Q: A histidine sits among the strands of NapD, a chaperone from Shewanella, with glutamates and hydrophobic side chains nearby. How does a 69-residue minibinder meet that surface?

The target is: MNQEFHITSLVIHATSKSVEDIKQRLSALVGAEIHAVTDEGKFVVTLEGETQRSILDNVEAINAFEGVINSSLIYHQVDPVEQKSEEHHEH

The starting binder is: SPRLELLAEMYIERPGEISEREIRELIQLAAQEGDVEIARRAKITARRLGDPKLHATFYALYMFAIASN

Folding the sequences together gives this model.
């Protein structure tokens, strides 16, 4: 079966009072990483996973967080993972 | 800001000399300040270096910087 590495970046716009709660919730999502949080409540986040489904599940979860006004999916890249993983571990 | 410009120059011109902590600081400052040109150049640099996570990150910073102008 094909093994793929999916990475997506999002910008999340959240209410300022929800920022700390959203940080905690994002930290609990597997494959999610916060890269920046602005004073205005905008988050720059990447989502990683082996399937597009896992990425979309995380996007859906994020959109459901209390205090998230909206999110914008900016960039999505799919890379072959199997070749890199095998080379890294075989030698 | 002078700090953002310094970190951006290090990443763009001397990517082997910038630490992971400094890269995280670069991302935070670029996000806060919304510098279009730095984000654009950092995006190109990350693509050239083959770093998909940083490429996706700087792409997001670039798109938000241009939308804010």
């Amino acid at each position: 079966m094909n093994q793929e590495f999916h990475i997506t970046s999002l910008v999340i716009h959240a209410t300022s009072k929800s920022v700390e709660d959203i940080k905690q919730r994002l930290s609990a999502l597997v494959g999610a990483e916060i890269h920046a949080v602005t004073d205005e409540g905008k988050f720059v986040v990447t989502l990683e996973g082996e399937t597009q489904r896992s990425i979309l599940d995380n996007v859906e979860a994020i959109n459901a967080f209390e205090g998230v006004i909206n999110s914008s999916l900016i960039y999505h890249q799919v890379d072959p993972v199997e070749q890199k993983s095998e080379e890294h571990h075989e030698h | 800001s002078p700090r953002l410009e310094l970190l951006a120059e290090m990443y763009i011109e001397r990517p082997g000399e910038i630490s992971e902590r400094e890269i995280r600081e670069l991302i935070q400052l670029a996000a806060q300040e919304g510098d279009v040109e730095i984000a654009r150049r950092a995006k190109i640099t990350a693509r050239r270096l083959g770093d998909p996570k940083l490429h996706a990150t700087f792409y997001a910073l670039y798109m938000f910087a241009i939308a804010s102008n």

A: The binder's fourth helix lies across the strands, touching that histidine, H35, along with target residues including V44, I74 and Y75. Its second helix meets the target's H35 to T38 stretch. Every structure and every effect on binding here is a computed prediction, with nothing measured.

Q: What happens when the binder takes Q to Y at position 28 and K to M at position 53?

A: Predicted binding is sharply reduced. Binder Q28, in the second helix, hydrogen bonds to the backbone of target V37, while K53, in the fourth, forms salt bridges with target E33 and E48. Methionine has no charge to offer those glutamates, but the candidate cannot be placed reliably, and either mutation could be responsible. The start remains the working design.

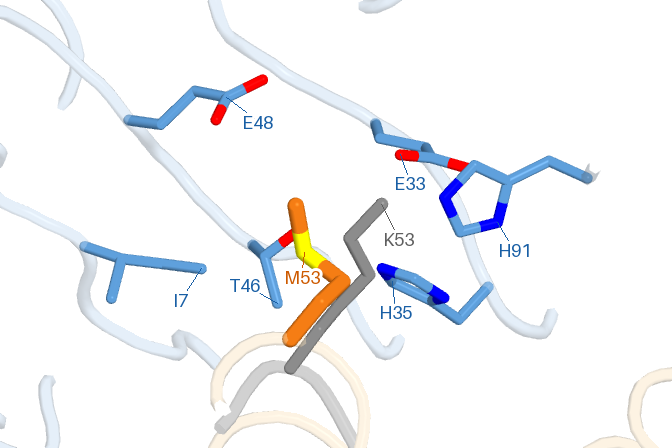
K to M at position 53, with the old side chain gray, the new one orange, and target residues including E33, H35 and E48 blue. In every panel, a dashed line is a polar contact in that particular model; only those that persist from model to model count as bonds in the text.

Q: And H to F at position 55?

A: It ranks higher and becomes the working design. This fourth-helix histidine both hydrogen bonds to target Y75 and rests against it. Phenylalanine keeps only the packing, which suggests that a nonpolar surface serves better here than the hydrogen bond. Elsewhere, binder Q32 loses contact with target T38.

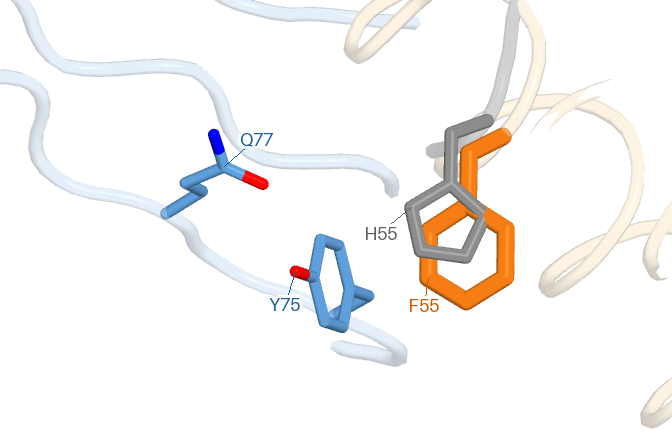
H to F at position 55, beside target Y75 and Q77.

Q: What about A to Y at position 56, next door?

A: That is expected to hurt badly. Alanine touches target Y75 and hydrogen bonds through its backbone to S9. Tyrosine keeps the bond and reaches target I7, T8, I74 and H76, but binder positions 55, 56 and 59 all lose Y75. The large ring probably disturbs how the helix sits.

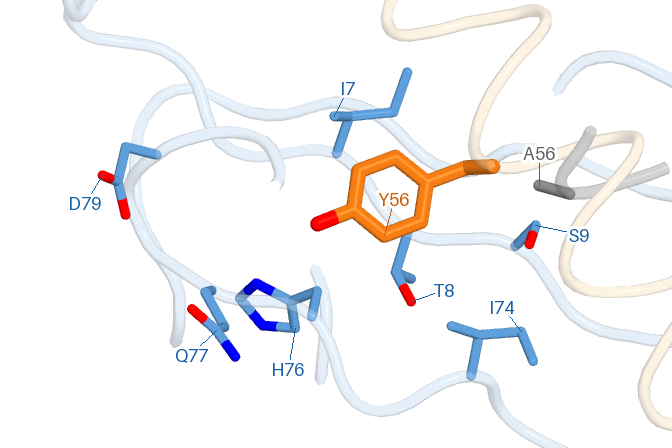
A to Y at position 56, among target I7, T8, S9, I74 and H76.

Q: How does K to Y at position 53 fare?

A: Predicted affinity falls steeply, and no dependable bound arrangement emerges. Lysine lies against target H35 while pairing its charge with E33 and E48. A rigid, neutral ring cannot make those salt bridges, which is a likely cause.

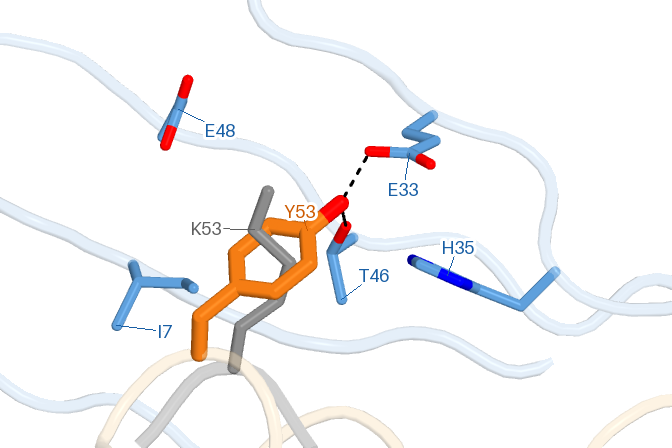
K to Y at position 53, with target I7, E33, H35, T46 and E48.

Q: Suppose K to V at position 53 comes with F to L at position 55?

A: The candidate ranks far lower. Leucine still meets target Y75, as phenylalanine does, but the short, uncharged valine only grazes the target patch around E33, H35 and E48. The missing salt bridges are the likelier explanation, though neither mutation is seen alone.

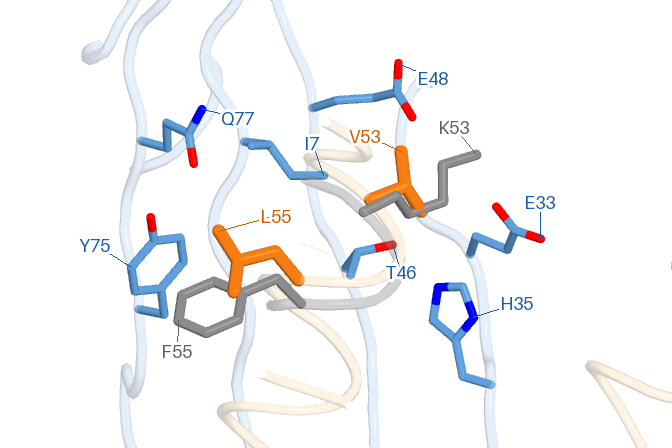
K to V at position 53 and F to L at position 55, near target E33, H35, E48 and Y75.

Q: What does L to V at position 61 do?

A: It is predicted to boost binding greatly, and joins F55 in the working design. Both side chains reach from the fourth helix to target V44. With valine, binder Q32 also touches target T38 and D39 and hydrogen bonds to the D39 backbone. The smaller residue may let the second helix settle closer to the target.

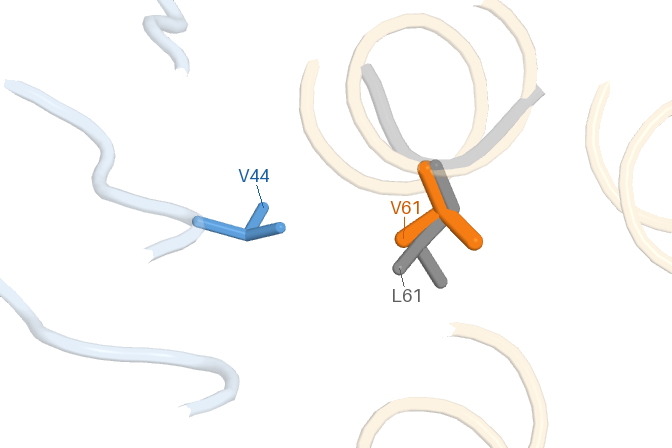
L to V at position 61, facing target V44.

Q: How about Y to G at position 59 with A to R at position 60?

A: The pair is predicted to diminish binding severely. Binder Y59 covers target I74 and Y75, and A60 also touches I74. The candidate's placement is too uncertain to give new contacts. Glycine removes the ring and tends to loosen helices, while arginine brings bulk and charge to a hydrophobic spot, so either could be at fault.

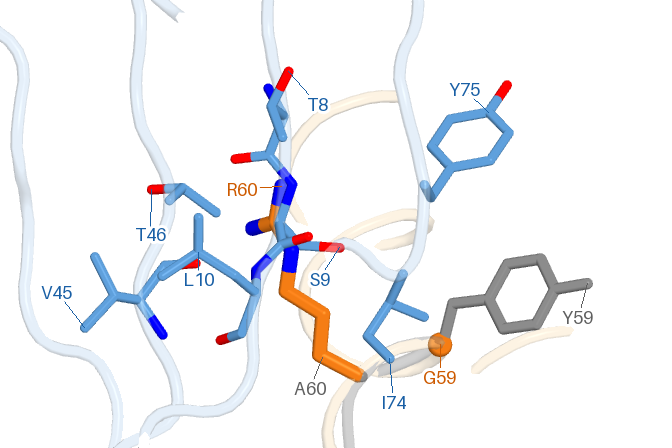
Y to G at position 59 and A to R at position 60, overlaid on the working design's pose near target S9, I74 and Y75.

Q: And T to R at position 57?

A: Predicted binding is greatly reduced. Threonine, in the fourth helix, simply leans on target H35. Arginine keeps that contact, adding a hydrogen bond to H35 and a salt bridge to E33. However, binder K53 loses target H35, and binder Q32 loses D39. The new interactions may come at the expense of a better overall fit.

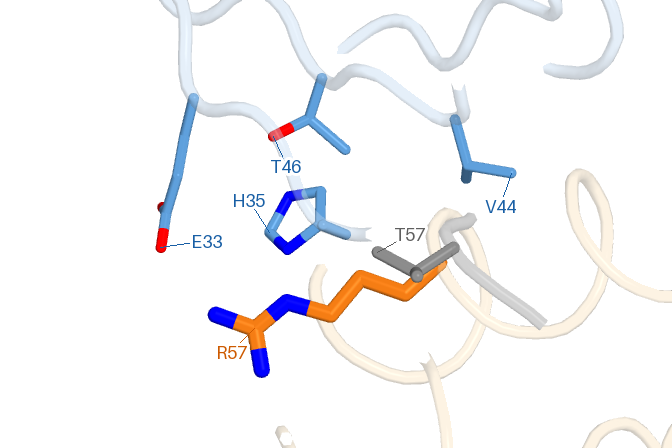
T to R at position 57, with target E33, H35, V44 and T46.

Q: What follows from M to E at position 63?

A: Predicted binding is essentially unchanged, and methionine stays. Either residue touches target I74 from the fourth helix, so glutamate's carbon stem may be enough for this contact.

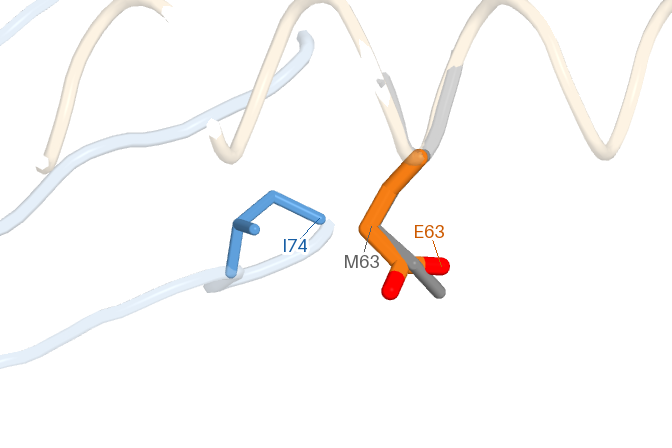
M to E at position 63, next to target I74.

Q: What of I to T at position 27 together with K to Q at position 53?

A: That ranks much lower. In the second helix, threonine still touches target H35, as isoleucine does. Glutamine keeps lysine's packing against target I7 and H35, but makes hydrogen bonds to E33 and E48 in place of salt bridges. Binder Q32 also stops resting on target D39. Lost charge would fit the other results at position 53, although the smaller, more polar residue at 27 may contribute.

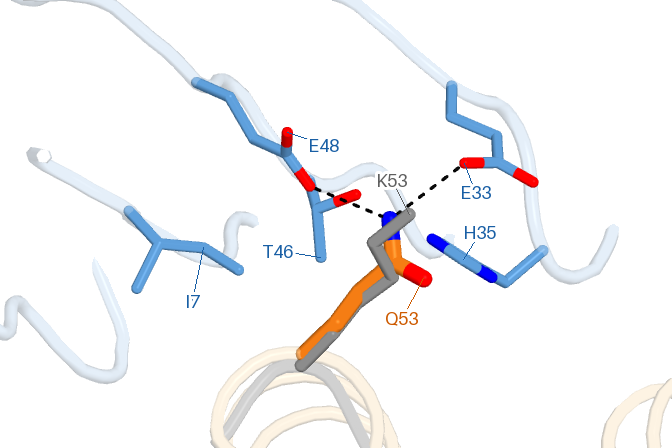
K to Q at position 53, among target I7, E33, H35, T46 and E48.

Q: How do A to F at position 60 and V to Y at position 61 compare with the working design?

A: Predicted affinity falls a long way. The small alanine and valine sit against target I74 and V44, respectively. With rings at both positions there is no trustworthy model of the complex, perhaps because they cannot fit between helix and strands. Their separate effects are unknown.

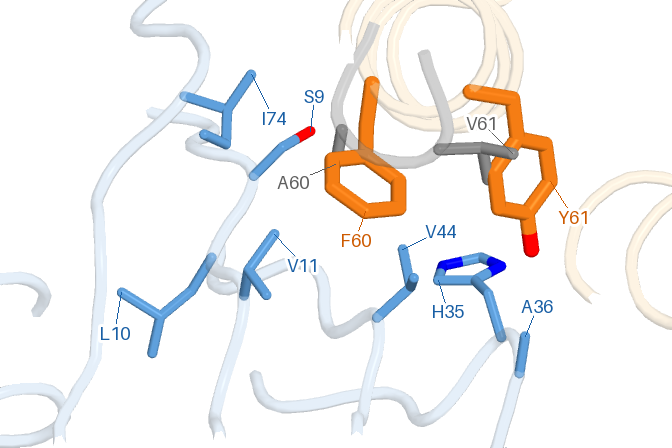
A to F at position 60 and V to Y at position 61, near target V11, V44 and I74.

Q: And T to H at position 57 with V to I at position 61?

A: Together they are expected to hurt substantially. Threonine touches target H35 and valine touches V44, but where their replacements sit is unresolved. Both are larger, so crowding is plausible, and would agree with the results for arginine at 57 and leucine at 61.

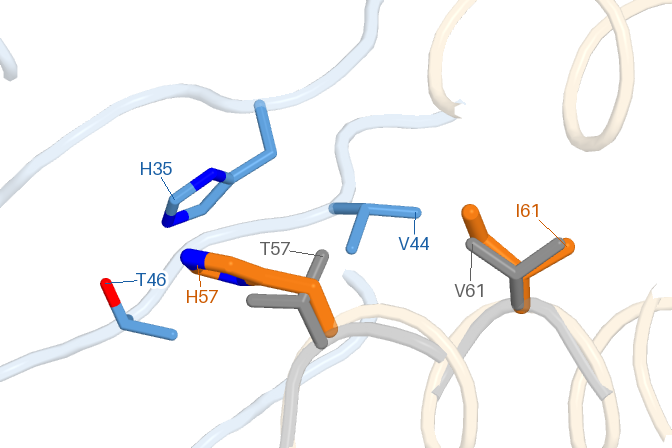
T to H at position 57 and V to I at position 61, overlaid on the working design's pose beside target H35, V44 and T46.

Q: What happens with F to I at position 55 and F to I at position 64?

A: Predicted binding is improved, and both enter the working design. I55 keeps the contact with target Y75, so an aromatic ring is not required there. Farther along the helix, F64 touches target V11, T38 and K42, whereas I64 touches only V11. Binder A56 gains target I7, while binder Y59 loses I74. Compact hydrophobic side chains may seat the helix better, but neither mutation can be credited alone.

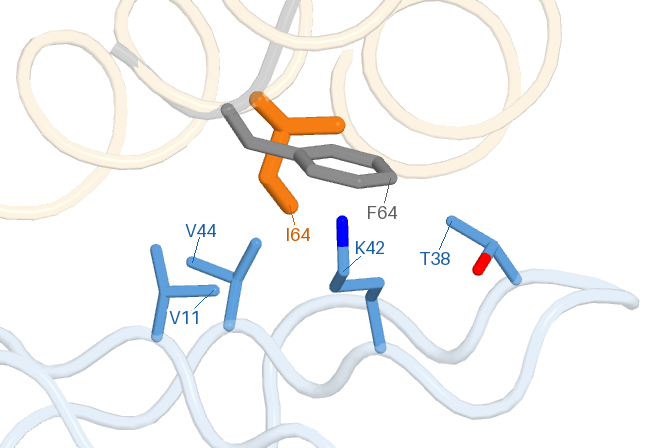
F to I at position 64, with target V11, T38, K42 and V44.

Q: What about T to I at position 57?

A: It ranks about level, so threonine remains. Both residues lie against target H35. Binder A60 gains target V44, while binder K53 loses H35. Isoleucine branches near the backbone as threonine does, suggesting that shape matters more here than the hydroxyl.

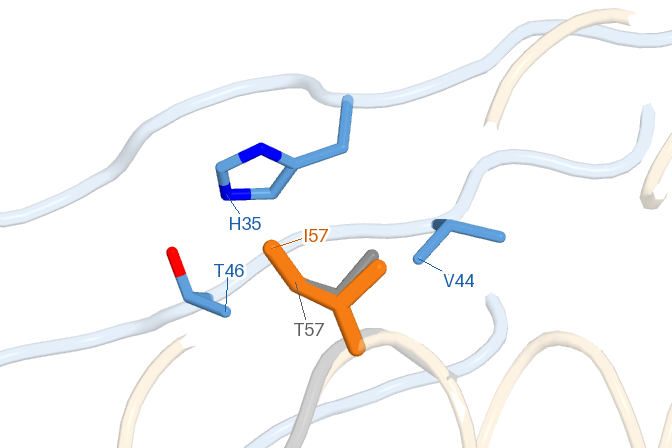
T to I at position 57, beside target H35, V44 and T46.

Q: In the second helix, what does Q to E at position 32 do?

A: Predicted affinity holds about steady, and glutamine is kept. Glutamate preserves the packing against target T38 and D39 and the hydrogen bond to the D39 backbone. Its negative charge comes close to that of D39 without evident cost, possibly because water screens charges at this loop.

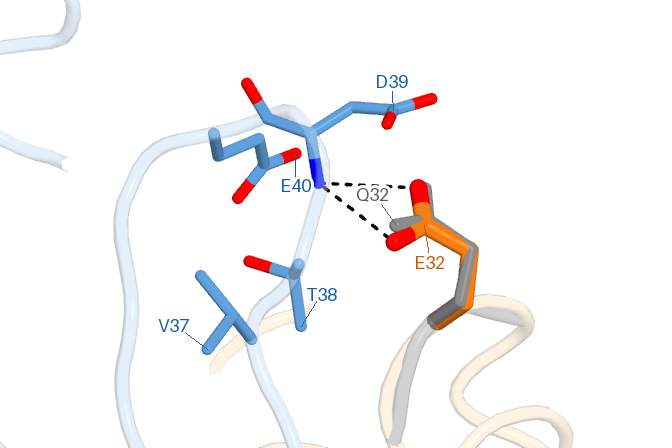
Q to E at position 32, along target V37, T38, D39 and E40.

Q: And Q to N at position 28?

A: Predicted binding is much the same, so Q28 stays. The shorter amide still touches target A36, but its hydrogen bond goes to the backbone of H35 instead of V37. This strand seems to offer a partner for either length.

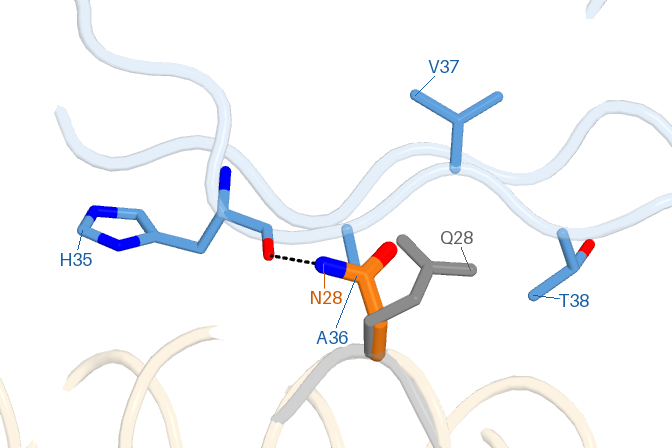
Q to N at position 28, along target H35, A36, V37 and T38.

Q: How does R to V at position 47 fare?

A: It is expected neither to help nor to hurt, and is not carried forward. This third-helix arginine only brushes target Y75, and valine makes no consistent contact, as might be expected at the fringe of an interface.

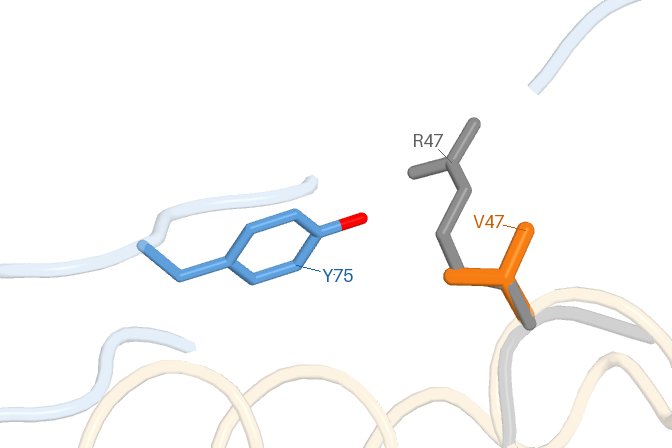
R to V at position 47, with target Y75.

Q: What about P to R at position 52?

A: The ranking hardly moves, and proline stays. Early in the fourth helix, proline touches target F5. Arginine keeps that contact, reaches target Q77 and forms a salt bridge with D79. The contacts do not explain why these additions bring no predicted gain.

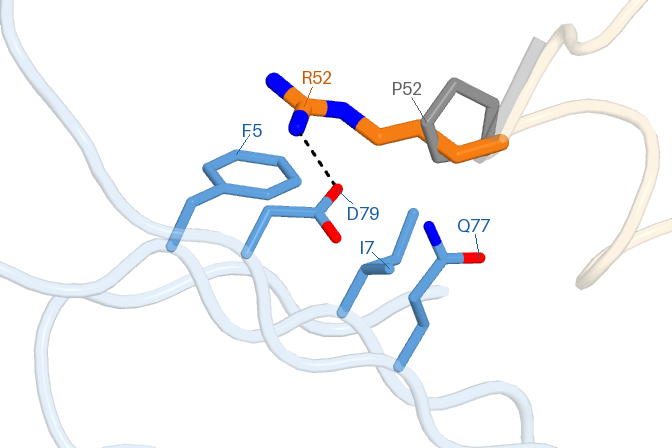
P to R at position 52, near target F5, I7, Q77 and D79.

Q: Which design comes out best overall?

A: The working design with H to I at position 55, L to V at position 61 and F to I at position 64, which ranks far higher than the start and has a confidently predicted interface.

Its sequence is: SPRLELLAEMYIERPGEISEREIRELIQLAAQEGDVEIARRAKITARRLGDPKLIATFYAVYMIAIASN

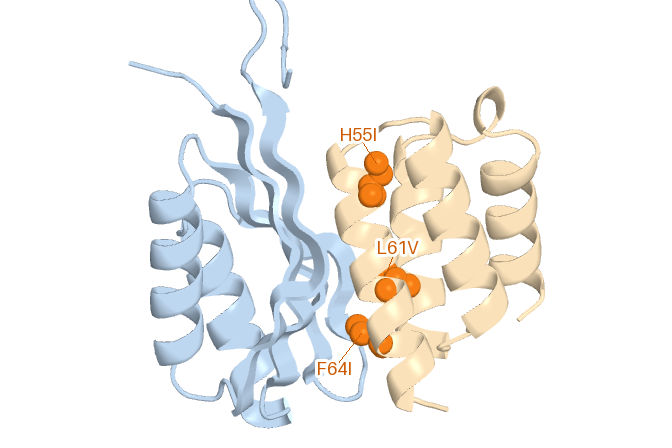
The whole final complex, with the target pale blue, the binder pale orange, and side chains that differ from the start as orange spheres.

Q: What does this target want from a binder?

A: The predictions favor a closely seated helix with lysine at binder position 53, lying against target H35 and pairing with E33 and E48. They favor hydrophobic side chains at 55 and 64, against target Y75 and V11, with the isoleucine pair ranking best. Between those positions they favor compact residues: alanine at 56, threonine or isoleucine at 57, and valine at 61 against target V44. The best design also keeps Y59 on target Y75, A60 on target I74 and I27 on target H35, though their individual importance is unresolved.

Binder positions 28 and 32 hydrogen bond to the target's backbone and accept similar polar residues, while 47, 52 and 63 also show some freedom. The predictions argue against removing the positive charge at 53, and against bulky side chains at 56, 57, 61 and probably 60, even where they add contacts.